User: The target is a thiamine-binding protein domain-containing protein from Acidimicrobiia, possibly just one domain of it.

Its sequence: MWRVLARAEFTVEPFTEGRQGPHVQAAIEALAPLSPDIGPFGTAVEGDLDVVLDRAAAGIRAAMEAGATRVAVTMTVTP

The starting 76-residue minibinder: SRTRRAVARSPEGIERARRALVAAARRSPNLRDPAPSIDRFLRRLGEISKEIGPGVVFYFLLDPDDARLTLTVERQ

Computed backbone of the complex, before any changes:
């Protein structure tokens, strides 16, 4: 079986002063199956291309439905 | 001398993003055909756009030198 390895980095806005908003939590929950690396500049996931794309779409929808004004996803494919 | 390009949610912009994503994925020498996975993803983005409403814009920025694509979804 052939695999495509992909990486996606999420940035979800806005930052809610005093607490992390439900929009950020929603994105992270959607990404949970990929064991996201949550950092100060965003959240990163990697895995098989099919799975990363599936979770990216779910993360975008979940964040936007929960009140995000902007979601940026940067994707690369590992050679 | 690489031009980044913002791509709106138009049919032409989506097709351009599709070709860019497929080209980037095909750089790996051991890949399955990535086109079906990418087509499914873009179809889901279209469904998300309809579900969220007309105030949402999709931008695709391609950096072919780094095999990187940035998708930004933004409420206007």
């Amino acid at each position: 079986m052939w695999r495509v390895l992909a990486r996606a980095e999420f940035t979800v806005e806005p930052f809610t002063e005093g607490r992390q908003g439900p929009h950020v939590q929603a994105a992270i929950e959607a990404l949970a199956p990929l064991s996201p690396d949550i950092g100060p500049f965003g959240t990163a996931v990697e895995g098989d291309l099919d799975v990363v794309l599936d979770r990216a779409a779910a993360g975008i929808r979940a964040a936007m439905e929960a009140g995000a004004t902007r979601v940026a996803v940067t994707m690369t494919v590992t050679p | 001398s690489r031009t980044r390009r913002a791509v709106a949610r138009s049919p032409e912009g989506i097709e351009r993003a599709r070709r860019a994503l497929v080209a980037a994925a095909r750089r790996s020498p051991n890949l399955r055909d990535p086109a079906p996975s990418i087509d499914r993803f873009l179809r889901r983005l279209g469904e998300i756009s309809k579900e969220i409403g007309p105030g949402v814009v999709f931008y695709f920025l391609l950096d072919p030198d780094d095999a990187r694509l940035t998708l930004t979804v933004e409420r206007q």

Where does the binder sit?

Expert: Its third strand pairs with the target strand running from Thr69 to Met75, while its second helix lies against the target helix bearing Asp50, Leu53, Asp54, Ala57, Arg61 and Met64. Every structure and binding verdict here comes from computation rather than experiment.

User: Leu31Phe/Arg68Glu/Glu74Gln changes a loop leucine touching target Val4 and two third-strand residues: an arginine against target Thr74 and Thr76, and a glutamate grazing target Arg70. Does it hurt binding?

Expert: No, predicted binding is essentially unchanged, so the start remains the reference, the best design so far. Binder Phe31 adds target Leu49, Glu68 keeps both threonines, and Gln74 rests on target Arg70, without evident benefit.

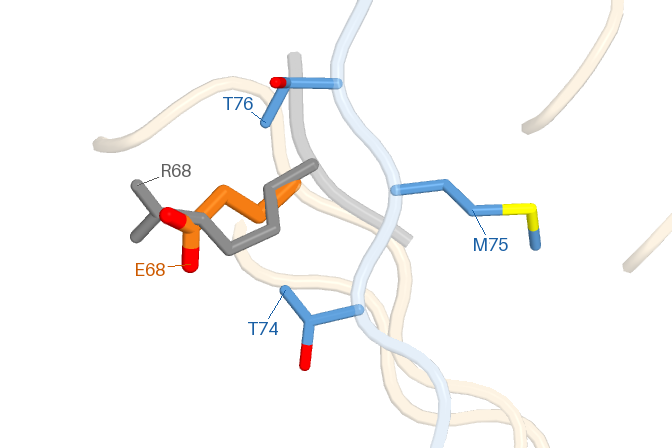
Arg68Glu beside target Thr74, Met75 and Thr76, with the old side chain gray, the new one orange and target residues blue. In every panel, a dashed line is a polar contact in that particular model; the discussion ignores those that don't recur across predictions.

User: Leu71Val/Thr72Val alters third-strand residues that respectively pair with target Val73 and touch target Arg70. Is binding impaired?

Expert: Not at all; it is predicted to be enhanced, and this becomes the reference. Both contacts persist, and binder Thr70 settles against target Thr74. Valine favors strand geometry, so the pair may steady the binding edge.

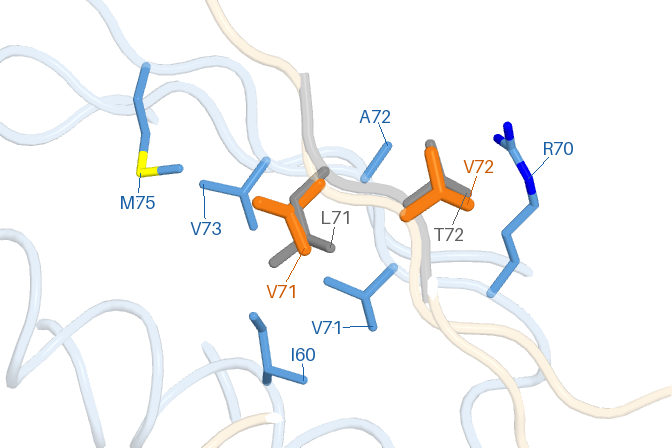
Leu71Val/Thr72Val with target Ile60, Arg70 through Val73, and Met75.

User: Phe41Ile/Val56Met/Tyr59Phe replaces a second-helix ring contacting target Leu53, Ala56, Ala57 and Met75, plus second-strand residues touching target Met64 and grazing target Arg70. Is it affinity-enhancing, affinity-reducing or neutral?

Expert: Affinity-reducing, as modelled. Binder Ile41 reaches only target Leu49 and Leu53, Met56 keeps target Met64, and Phe59 has no stable partner. Isoleucine probably fills the hydrophobic patch less well, though that swap isn't isolated.

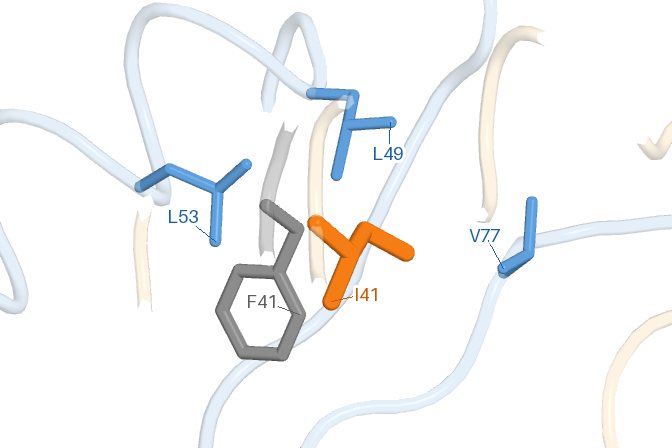
Phe41Ile near target Leu49, Leu53 and Val77, with the old binder overlaid on the new pose.

User: Arg27Tyr/Arg44Tyr removes a first-helix arginine with no lasting target contact and a second-helix one that salt-bridges target Asp54 and touches Ala57. Would it bind less well than the reference?

Expert: Yes, less well, by prediction. Binder Tyr44 keeps target Ala57 but cannot form the bridge, and Tyr27 skims target Pro79. Either swap could be responsible.

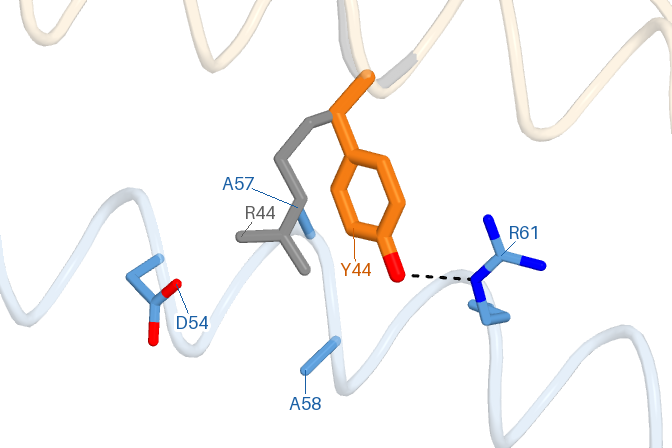
Arg44Tyr with target Asp54, Ala57, Ala58 and Arg61.

User: Ile52Met/Tyr59Arg changes a second-helix contact with target Met64 and the tyrosine grazing target Arg70. Does it hurt?

Expert: No, computed binding hardly moves, and the reference stays. Binder Met52 still meets target Met64, while Arg59 finds no regular partner. Another hydrophobic side chain seems acceptable at 52.

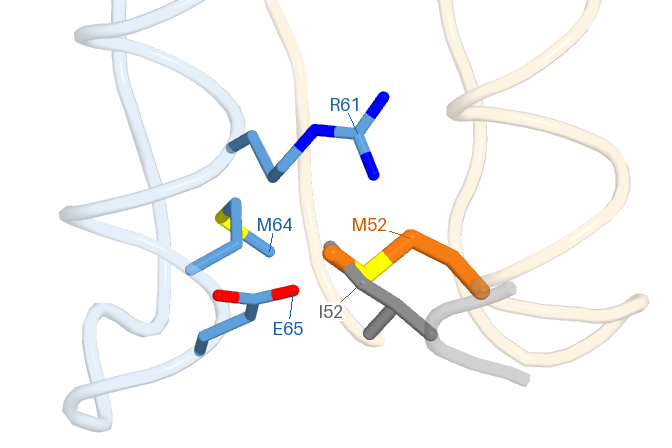
Ile52Met with target Arg61, Met64 and Glu65.

User: Ala25Leu/Ala67Gly replaces alanines in the first helix and third strand, both just brushing target Val77. Is binding impaired?

Expert: Yes, predicted binding is impaired, although binder Leu25 now leans on target Val77 and salt bridges appear elsewhere. The contacts don't explain the loss; flexible glycine may loosen the strand.

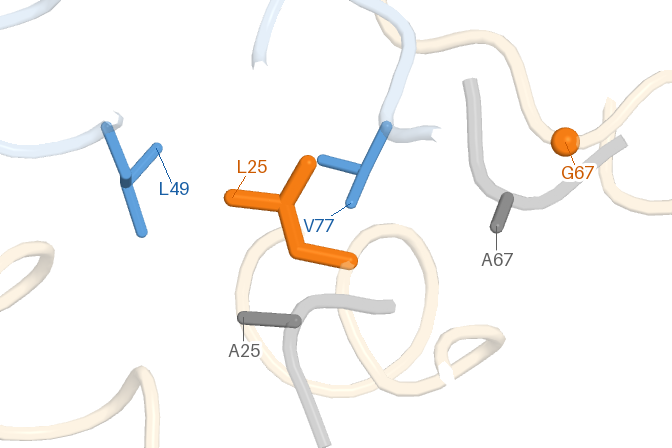
Ala25Leu/Ala67Gly with target Leu49 and Val77.

User: Leu31Tyr/Glu51His changes the loop contact with target Val4 and a second-helix salt bridge to target Arg61. How would you classify it?

Expert: Neutral for predicted affinity, so it isn't kept. Binder Tyr31 loses its hold on the target, but His51 hydrogen-bonds to target Arg61 and lies against it, perhaps compensating for the bridge.

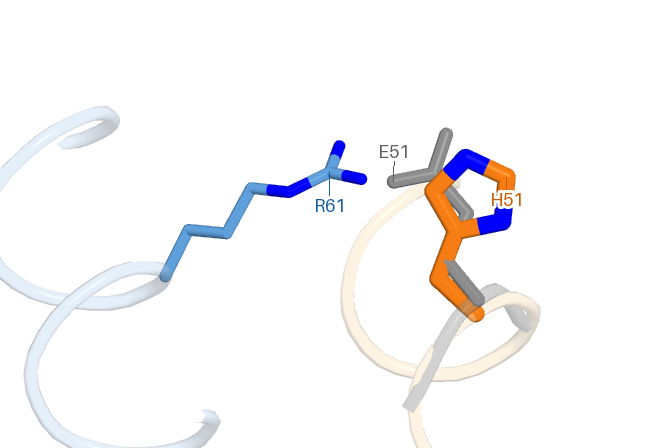
Glu51His beside target Arg61.

User: Leu31Phe/Leu45Arg/Glu51Asp alters those same two contacts, plus a second-helix leucine grazing target Ile60. Would it bind less well?

Expert: Yes, far less well in the model. The binder shifts, its Phe31 takes over target Leu53 and Ala57 from Phe41, and neither Arg45 nor Asp51 holds a target contact. Since Phe31 is tolerated in the first variant, a charge at 45 beside hydrophobic surface is a plausible cause.

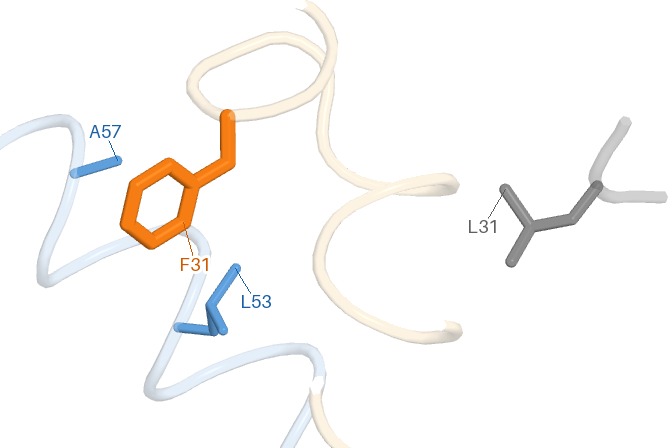
Leu31Phe near target Leu53 and Ala57, with the old binder overlaid on the new pose.

User: Arg44His/Tyr59Trp replaces the arginine bridging to target Asp54 and the tyrosine near target Arg70. Does that hurt binding?

Expert: No, expected binding is essentially unchanged, and the reference stands. Binder His44 touches target Ala57 without the bridge, and Trp59 stays peripheral. That bridge appears dispensable.

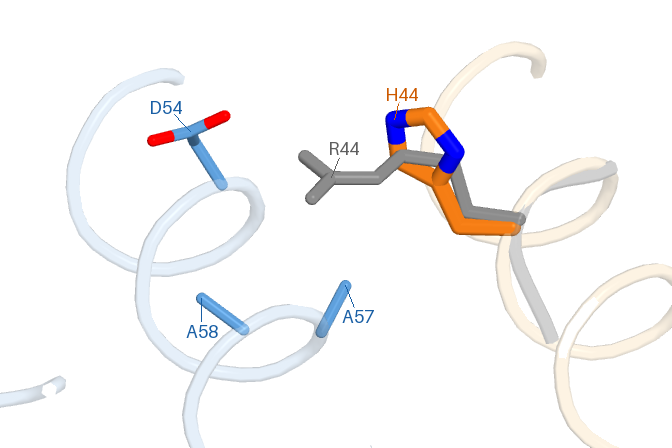
Arg44His with target Asp54, Ala57 and Ala58.

User: Glu51Asp/Tyr59Asp shortens the acid paired with target Arg61 and replaces the ring skimming target Arg70. Is binding impaired?

Expert: Yes, the prediction is weaker binding. Binder Asp51 keeps the bridge and Asp59 makes no lasting contact, while Ser37 loses its hydrogen bond to target Asp50 and Ile48 leaves target Ala57. Aspartate suits helices and strands rather poorly, so either swap might unsettle the binder.

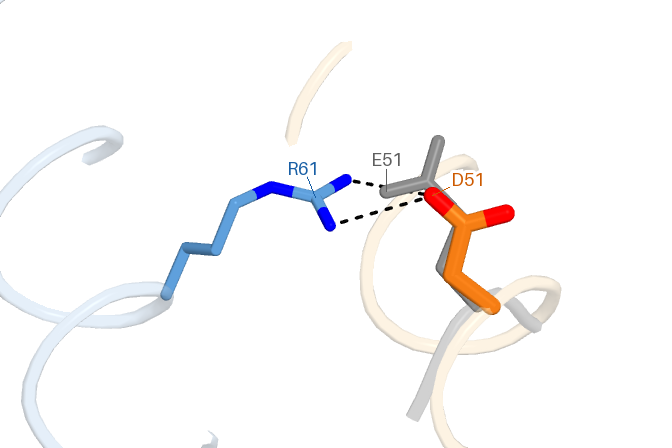
Glu51Asp beside target Arg61.

User: Thr70Leu/Val71Gly/Val73Glu changes third-strand residues hydrogen-bonded to target Thr74, Val73 and Val71, respectively. Binder Val73 also nestles against target Ile60 and Met64. How does this variant classify?

Expert: Strongly affinity-reducing, by prediction. The binder cannot be placed reliably, so its new contacts are unknown. Losing a hydroxyl, loosening the strand and facing hydrophobic surface with a charge could all contribute.

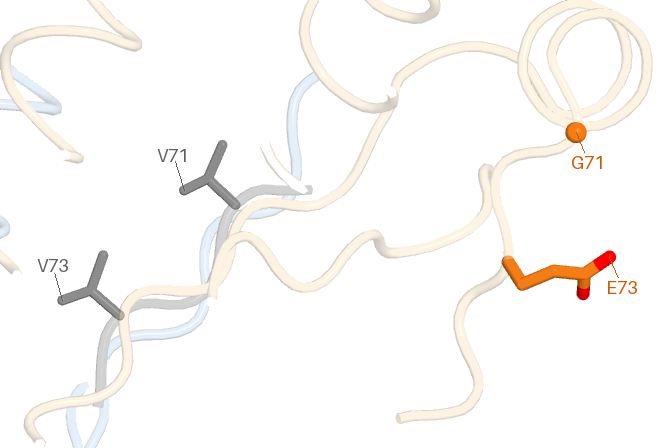
Val73Glu and Val71Gly, with the old binder overlaid on the new pose.

User: Arg44Tyr/Ala67Thr replaces the partner of target Asp54 and the alanine brushing target Met75 through Val77. Would it bind less well?

Expert: No, about as well in the model, leaving the reference unchanged. Binder Tyr44 keeps target Ala57, and Thr67 makes only glancing contact. This points to Arg27Tyr in the earlier Arg27Tyr/Arg44Tyr loss, unless threonine compensates here.

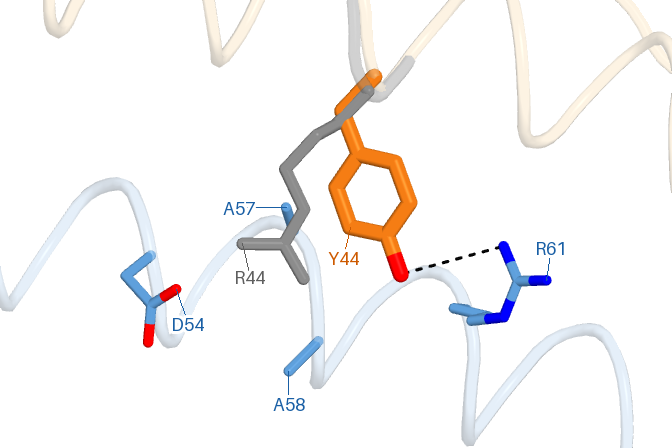
Arg44Tyr among target Asp54, Ala57, Ala58 and Arg61.

User: Ser1Asn/Thr70Arg changes the binder's unengaged first residue and the strand threonine that touches and hydrogen-bonds to target Thr74. Does it hurt?

Expert: Yes, it hurts predicted binding. Binder Asn1 stays unengaged, the new arginine only skims the target strand, and binder Arg68 leaves target Thr76. Losing threonine's hydrogen bond and close fit is the likely cause.

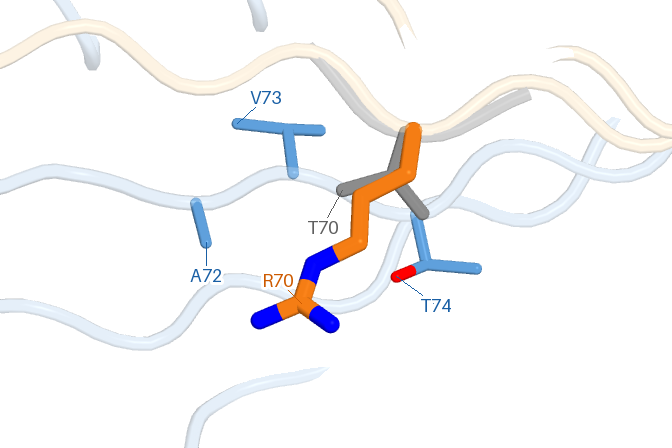
Thr70Arg with target Ala72, Val73 and Thr74.

User: Phe41Arg/Ile52Leu/Ala67Val replaces the ring on the target's Leu53 patch, the isoleucine on target Met64 and the alanine grazing target Val77. Is binding impaired?

Expert: No, modelled binding is enhanced, making this the reference. Binder Arg41 salt-bridges target Asp50 and lies along Leu53 and Asp54, while binder Arg44 loses its bridge. Binder Leu52 keeps target Met64, and Val67 gains packing and a backbone hydrogen bond with target Val77. The longer strand pairing may help, but no swap can be credited alone.

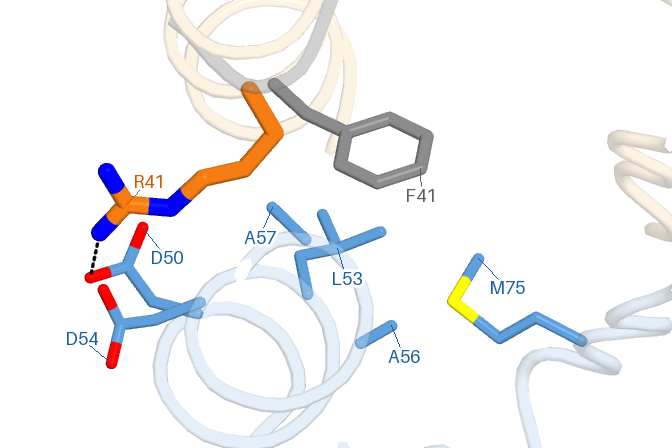
Phe41Arg with target Asp50, Leu53, Asp54, Ala56, Ala57 and Met75.

User: Arg68Asn/Val73Ile changes the strand arginine resting on target Thr74 and the valine against target Ile60 and Met64. Enhancing, reducing or neutral?

Expert: Predicted affinity is greatly reduced. Binder Ile73 keeps valine's contacts, but Asn68 hardly reaches the target, and Val67 loses its backbone bond to target Val77. Extra bulk at 73 or asparagine's weak strand preference may disturb the pairing.

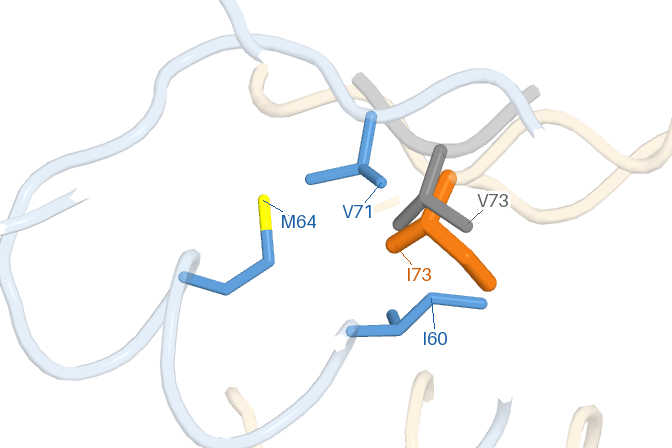
Val73Ile with target Ile60, Met64 and Val71.

User: Pro34Ala/Arg41Phe replaces a second-helix proline touching target Leu49 and the arginine bridging to target Asp50. Would it bind less well?

Expert: No, it is expected to bind better and becomes the reference. Binder Phe41 covers target Leu53, Ala56 and Ala57, Ala34 merely brushes target Leu49, and Arg44 regains its bridge to target Asp54. The ring probably suits this patch better than arginine, though removing proline may also help the helix.

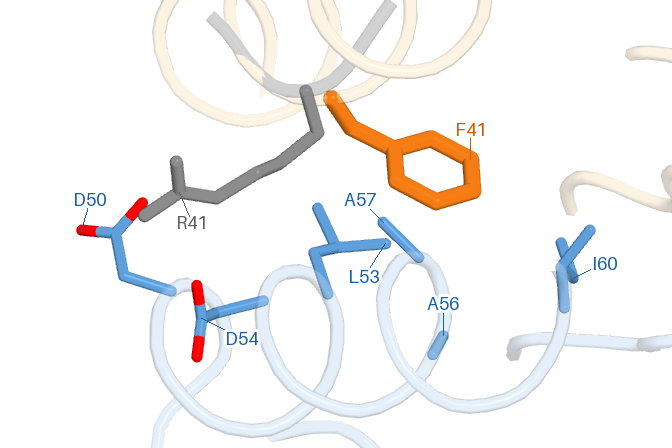
Arg41Phe with target Asp50, Leu53, Asp54, Ala56, Ala57 and Ile60.

User: Asp33Glu/Ser37Asn/Glu51Val changes second-helix residues that respectively graze target Val4, hydrogen-bond to target Asp50, and bridge to target Arg61 close to the target's like-charged Glu65. Does it hurt binding?

Expert: No, predicted binding is about the same, so it isn't kept. Binder Glu33 skims target Trp2, Asn37 preserves the hydrogen bond, and Val51 rests on target Arg61. Losing both an attraction and a repulsion at 51 may even out.

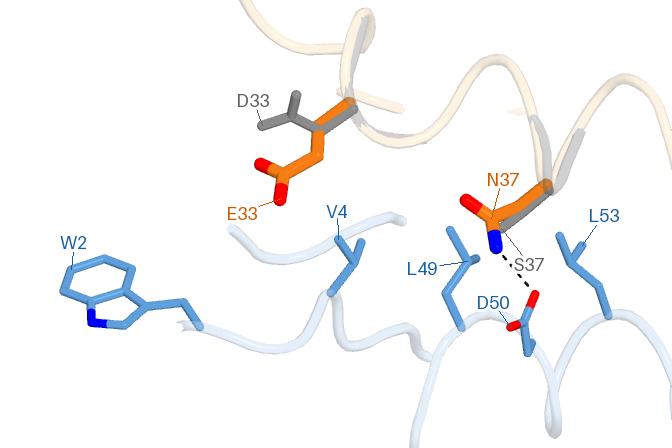
Ser37Asn and Asp33Glu with target Trp2, Val4, Leu49, Asp50 and Leu53.

User: Which design is best overall?

Expert: The one carrying Pro34Ala/Ile52Leu/Ala67Val/Leu71Val/Thr72Val, with binder Phe41 restored. It is predicted to bind far better than the start, with a confidently modelled interface.

Its sequence: SRTRRAVARSPEGIERARRALVAAARRSPNLRDAAPSIDRFLRRLGEISKELGPGVVFYFLLDPDDVRLTVVVERQ

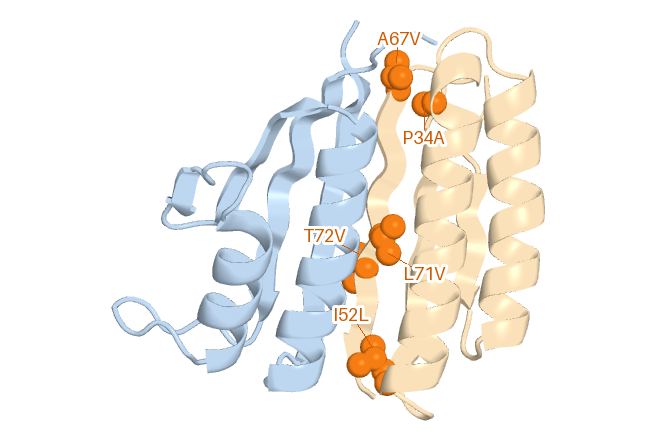
The final complex, with the target pale blue, the binder pale orange and side chains differing from the start as orange spheres.

User: What does this target want from a binder?

Expert: The predictions favor an edge strand whose positions 67, 69, 71, 73 and 75 pair with the target backbone from Val77 to Thr69. Compact, beta-branched side chains suit it: valines at binder 67, 71 and 72, threonine at 70 for target Thr74, and valine at 73 against target Ile60 and Met64.

On the binder's helix, they favor phenylalanine at 41 over target Leu53, Ala56 and Ala57, with aliphatic residues at 45, 48 and 52 extending the cover toward target Met64. Binder Ser37, Arg40, Arg44 and Glu51 supply polar partners for target Asp50, Asp54 and Arg61, though the bridges from 44 and 51 appear replaceable.

They disfavor variants with glycine in the pairing strand, a long side chain at 70, charge or extra bulk at 73, arginine at 45 or isoleucine at 41. Each of those comes with other swaps, so the individual warnings remain inferences.